# Tuning a helical minibinder against ferredoxin

The target is a ferredoxin, a small iron–sulfur protein that carries electrons.

Target sequence: MTFVVTDNCKGCRFTDCVAVCPVECFHGDDEMLYIDPEECIDCGACVPECPVEAIYDEAQLPEDQQHWLKLNAERAPKLPVVSEQTDPLPGAEERKQQLGF

Starting binder, 84 residues: SIALMIRVLDLVLDRGSFQYIVLRPELSEDDAREAERIISELESIRSDLIRYGGDVAEVIAEVRRIARRYVRRIKRKWMDYQAR

The site on the target combines a largely nonpolar patch, including V20, P22, V23, I41, C43 and A45, with acidic residues such as E24, E38, E39 and D42. Much of it lies in loops, which the binder faces with helices 1 and 3. Nothing here is measured experimentally; both structures and binding effects are computational predictions.

## Round 1: S40D

The S40D change is predicted to leave affinity about where it is. Position 40 lies on binder helix 2, where neither serine nor aspartate keeps contact with the target. Binder V8 loses its packing against target V20 without evident cost. The starting design remains the current lead.

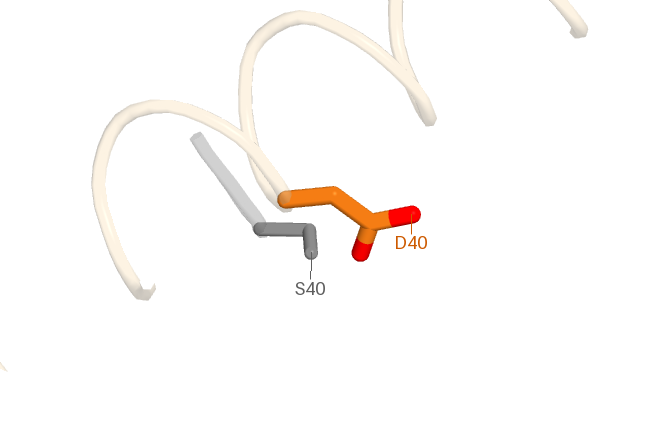
S40D, with no target residue near enough to draw; close-ups show old side chains in gray, new ones in orange and target residues in blue. Each close-up shows one of several predicted models, with close polar atoms joined by dashes; the text counts only contacts that most of the models share.

## Round 2: Y70A+K75D

In silico, the affinity of Y70A+K75D declines relative to the current lead. On helix 3, Y70 ordinarily rests against target I41 and hydrogen-bonds to D42. Binder K75 forms a salt bridge with that same aspartate and hydrogen-bonds to the target backbone at M1, P37 and C40. The variant cannot be placed reliably, but aspartate cannot donate those bonds and would bring negative charge to an acidic surface. Either change could contribute.

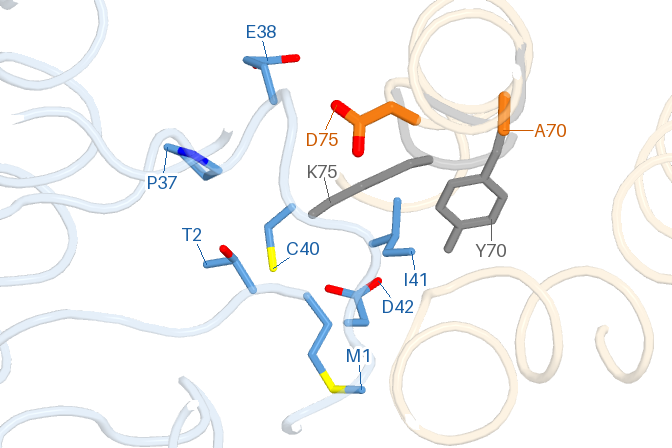
Y70A+K75D laid onto the earlier pose, near target M1, P37, C40, I41 and D42.

## Round 3: R15K+R64V

One would expect R15K+R64V to bind more weakly than the current lead. R15, on helix 1, touches target C43 and pairs with D57, while R64, on helix 3, forms a salt bridge with target E24. Lysine keeps its position's charge and valine does not, so R64V is the likelier culprit, though the changes are not separated and the variant's placement is uncertain.

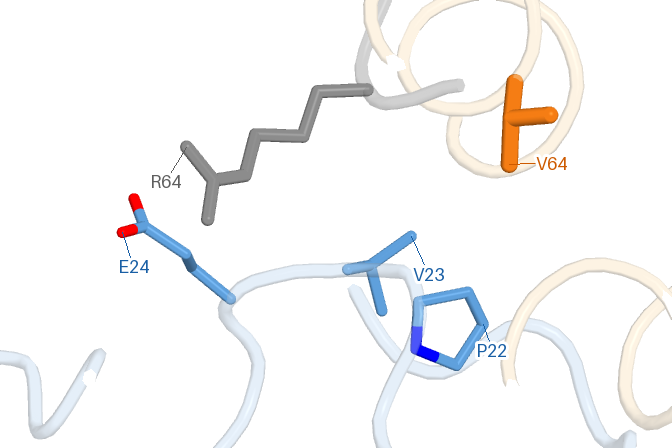
R64V laid onto the earlier pose, beside target P22, V23 and E24.

## Round 4: V8E

With V8E, the binder is predicted to bind less readily. This helix 1 valine nestles against target V20, P22 and A45. No dependable bound arrangement emerges for the variant, plausibly because burying a carboxylate among nonpolar groups strips away its water without offering a partner.

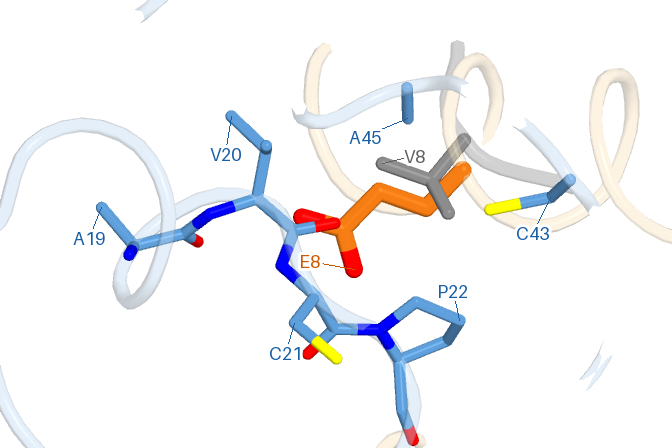
V8E laid onto the earlier pose, among target V20, P22 and A45.

## Round 5: R76Y

Next to the current lead, R76Y is modelled to bind about equally well. On helix 3, arginine's salt bridge to target E38 gives way to tyrosine packing against the same residue. Binder K75 loses its salt bridge, while binder L11 and R64 gain contacts. These shifts may offset one another, and the change is not kept.

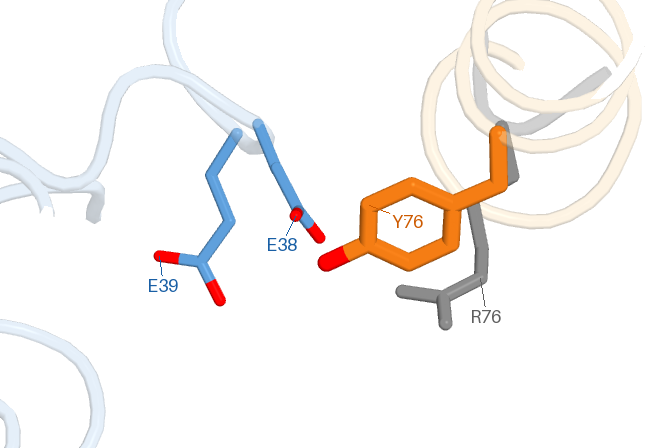
R76Y beside target E38 and E39, with the old binder laid onto the new pose.

## Round 6: Q82K

For Q82K, computed affinity stays level with the current lead. Q82, near the end of helix 3, only grazes target M1, so there may be little to lose. The lysine's contacts cannot be assigned with confidence, and glutamine stays.

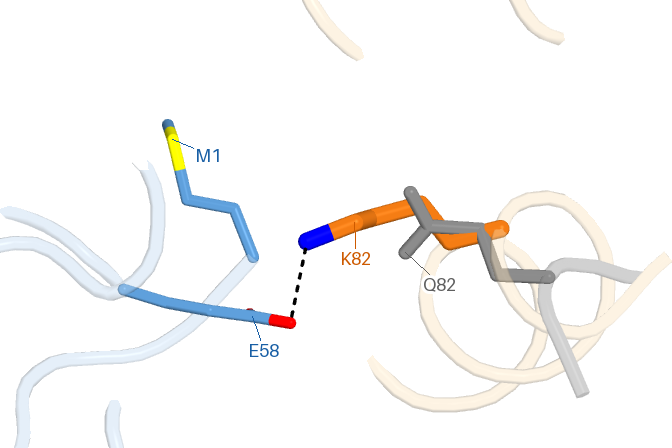
Q82K with target M1 and E58.

## Round 7: R15M+V63N

The R15M+V63N pair compromises predicted affinity. Methionine removes the charge that pairs with target D57, and asparagine puts a polar amide where V63, on helix 3, meets the ring of target P22. Either could matter, and there is no trustworthy model of the complex to distinguish them.

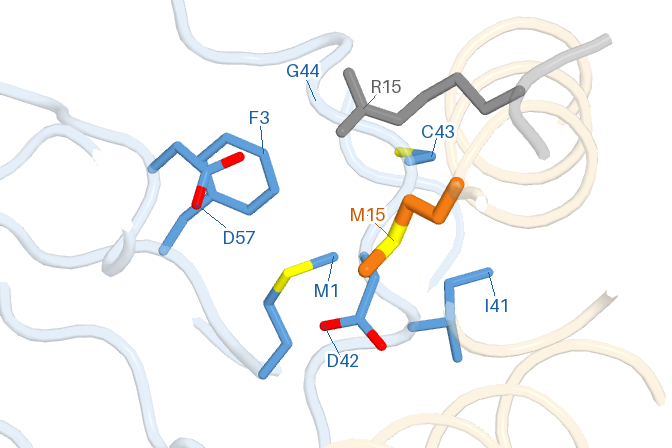
R15M laid onto the earlier pose, near target I41, D42, C43 and D57.

## Round 8: Y70H

In silico, the affinity of Y70H is on par with the current lead. Histidine gives up tyrosine's contacts with target I41 and D42, while binder S17 and R64 gain hydrogen bonds to the target backbone at I41 and V18, respectively. The tyrosine seems replaceable, perhaps through such compensation, but it stays in the lead.

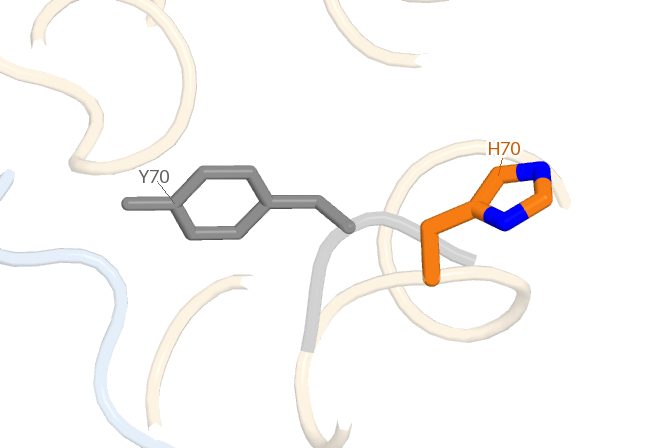
Y70H, with the old binder laid onto the new pose and no target residue near enough to draw.

## Round 9: R15A+R68K

One would expect R15A+R68K to bind far more tightly than the current lead. Alanine still touches target C43, despite losing the salt bridge to D57. On helix 3, where R68 has no lasting contact, K68 lies against target V23 and E24 and forms a salt bridge with the latter. Binder Q19 and R64 also gain hydrogen bonds to the target backbone at I41 and V18.

A smaller residue at 15 may let helix 1 settle while lysine secures helix 3, although neither change can take the credit alone. This variant becomes the current lead.

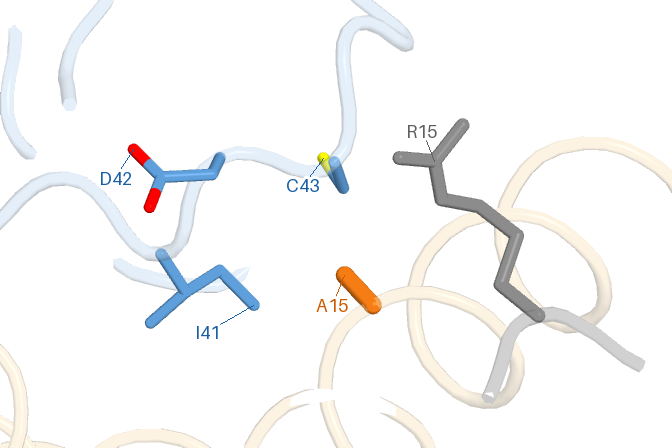
R15A near target I41, D42 and C43, with the old binder laid onto the new pose.

## Round 10: R7I+R64I

Carrying R7I+R64I, the binder is predicted to bind far less readily. R7, on helix 1, merely brushes target P48. Binder R64, however, now hydrogen-bonds to the target backbone at V18, C21 and S83, lies along P22 and pairs with E24. Isoleucine can make none of those polar interactions, which suggests position 64 as the main cause, though the variant's binding geometry is unresolved.

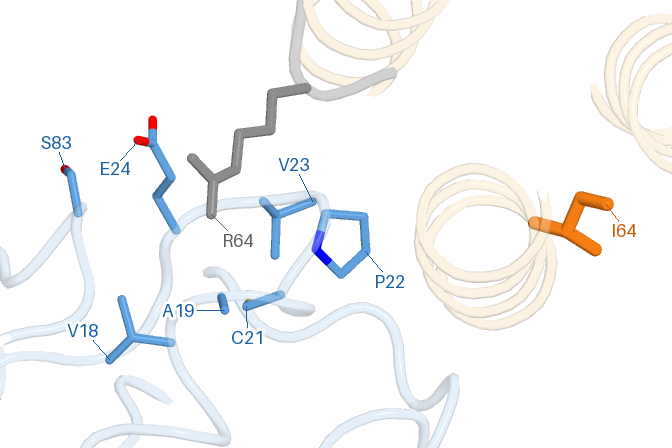
R64I laid onto the earlier pose, near target V18, C21, P22, E24 and S83.

## Round 11: A15E

Next to the current lead, A15E binds far worse in the prediction. Alanine's contact with target C43 disappears, as do the hydrogen bond from binder Q19 and the packing of binder K68 and V71 against target V23. A longer, negative side chain near this acidic surface probably disturbs the seating of both helices.

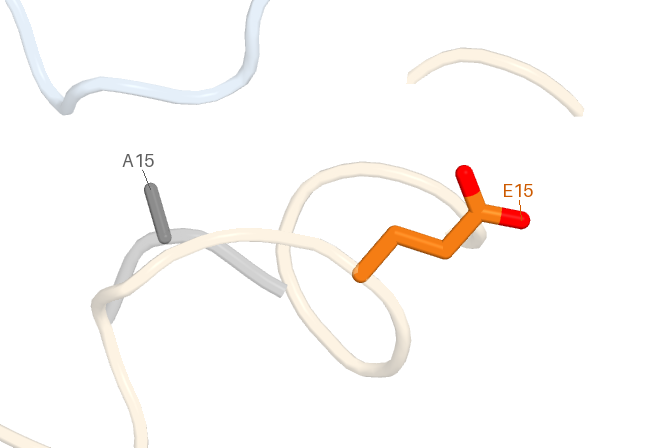
A15E, with the old binder laid onto the new pose and no target residue within drawing range.

## Round 12: R64L+Y70V

For R64L+Y70V, predicted affinity falls steeply. Leucine cannot reproduce arginine's hydrogen bonds or salt bridge, and valine has less reach than tyrosine toward target I41. The variant has no reliable placement. Every variant lacking R64 has fared poorly, which implicates the arginine, although each also carries a second change.

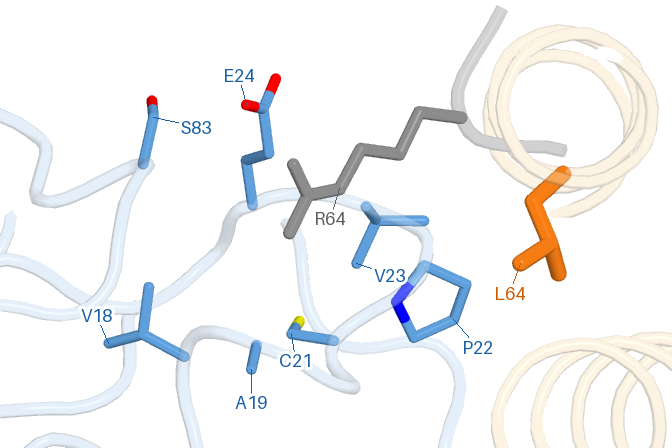
R64L laid onto the earlier pose, near target V18, C21, P22, E24 and S83.

## Round 13: I60M

The I60M change boosts predicted affinity. On helix 3, isoleucine only skims target A19, C21 and P22, whereas methionine packs against V20. Its longer, flexible chain apparently reaches nonpolar surface that the branched one misses. Although binder K68 loses contact with target V23, M60 joins the current lead.

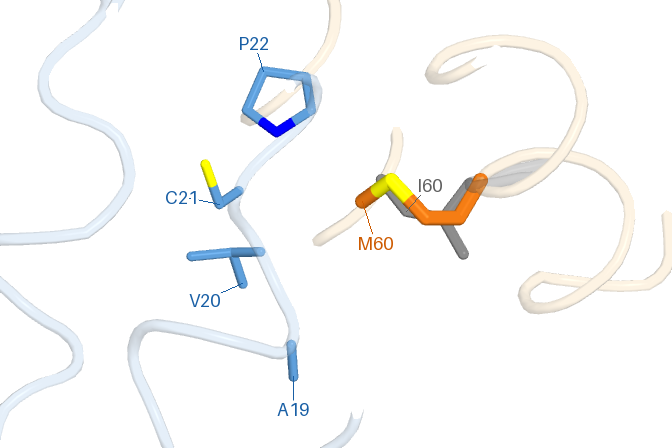
I60M with target A19, V20, C21 and P22.

## Round 14: A67F+K68H

In silico, the affinity of A67F+K68H drops far below that of the current lead. A67, on helix 3, sits against target P22, while phenylalanine meets V23 and I41 instead. Histidine hardly reaches target E24, so lysine's salt bridge is gone. Added bulk, lost charge or both may be responsible.

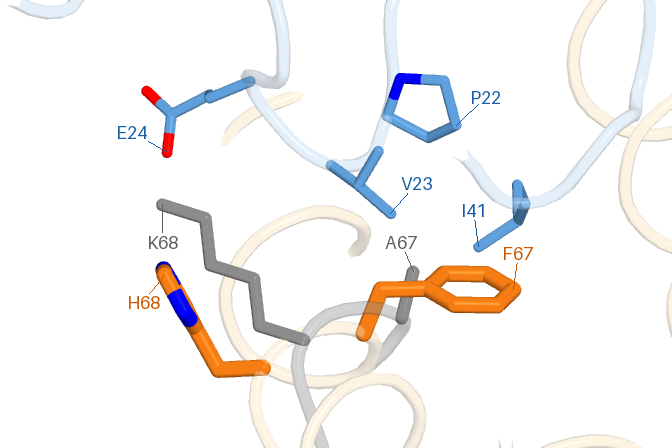
A67F+K68H with target P22, V23, E24 and I41.

## Round 15: Q19F+K68G

One would expect Q19F+K68G to bind far more weakly than the current lead. On helix 1, phenylalanine trades glutamine's hydrogen bond to the target backbone for packing against I41 and D42. Glycine abandons target E24 and may also loosen helix 3. Binder K75 and W78 lose hydrogen bonds to target P37 and D42, respectively. The new packing seems a poor exchange for these polar interactions.

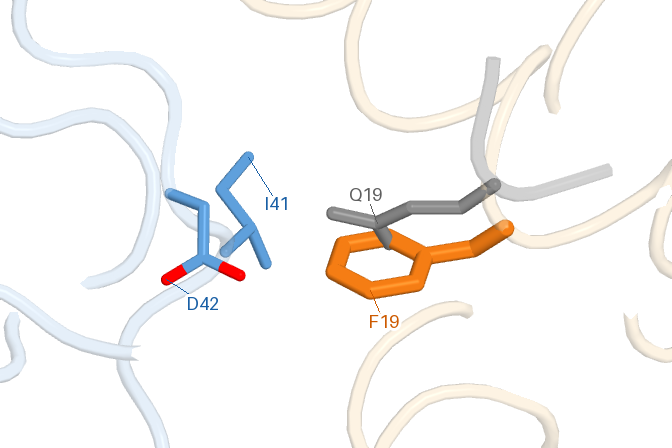
Q19F with target I41 and D42.

## Round 16: G16L

With G16L, the binder is predicted to bind more readily. Glycine makes no lasting contact from helix 1, but leucine reaches target I41, and binder K68 regains its packing against target V23. Leucine likely helps by covering nonpolar surface, and it also favors a helix more than glycine does. L16 is carried forward.

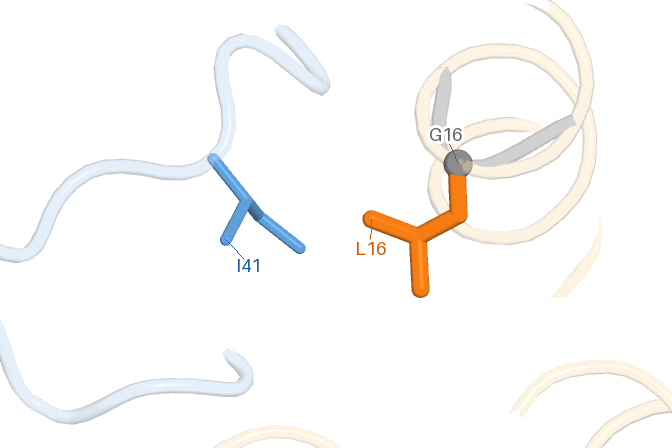
G16L with target I41.

## Round 17: A67S

Next to the current lead, A67S is expected to bind about equally well. In this lead, alanine only lightly touches target P22 and V23, and serine rests against P22. The small hydroxyl appears to fit without adding a hydrogen bond to the target. Alanine is retained.

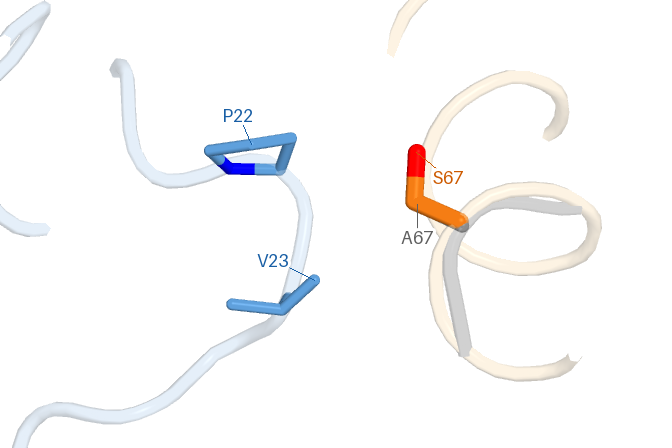
A67S with target P22 and V23.

## Round 18: A67V

For A67V, computed affinity falls relative to the current lead. Valine gains packing against target V23 and I41, but binder R64 loses its salt bridge to target E24, and binder K68 slips off V23. Extra bulk here seems to displace more valuable neighbors, and the change is dropped.

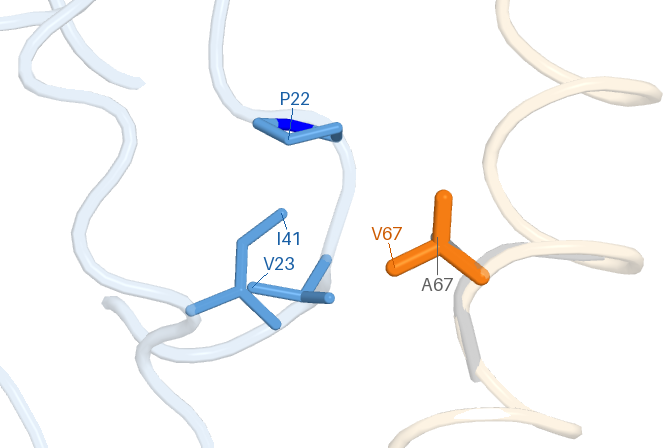
A67V with target P22, V23 and I41.

## The resulting design: R15A+G16L+I60M+R68K

The best design overall carries R15A+G16L+I60M+R68K. It is predicted to bind far better than the start, and its interface is modelled with confidence.

Final sequence: SIALMIRVLDLVLDALSFQYIVLRPELSEDDAREAERIISELESIRSDLIRYGGDVAEVMAEVRRIAKRYVRRIKRKWMDYQAR

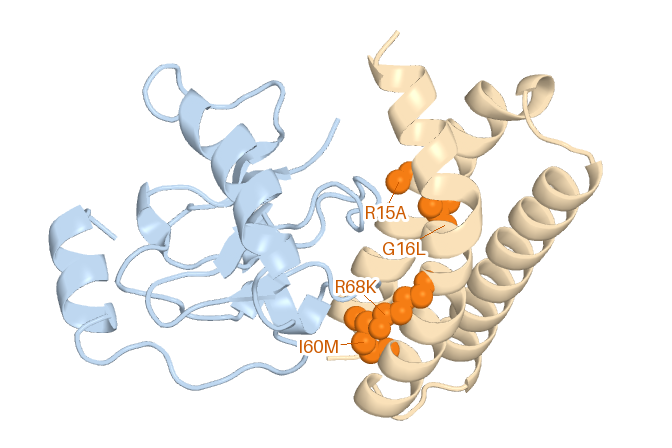
The final complex, with the target in pale blue, the binder in pale orange and side chains that differ from the start as orange spheres.

## What this target wants from a binder

The predictions favor nonpolar side chains over the target's nonpolar patch. Binder L4, V8, L11 and V12 supply these from helix 1, with leucine at 16 covering target I41 and methionine at 60 reaching target V20. Small residues suit two binder positions: alanine at 15, and alanine or serine at 67.

Around that patch, the models favor positive charges and hydrogen-bond donors. Binder R64 and K68 pair with target E24, while binder Q19, R64 and K75 bond to the target backbone, though the evidence for these positions comes from paired changes. Binder positions 40, 70, 76 and 82 each tolerate the single change tried.

The predictions argue against acidic residues at binder positions 8 and 15, and probably 75, against bulk at 67, and against giving up the positive side chains at 64 and 68.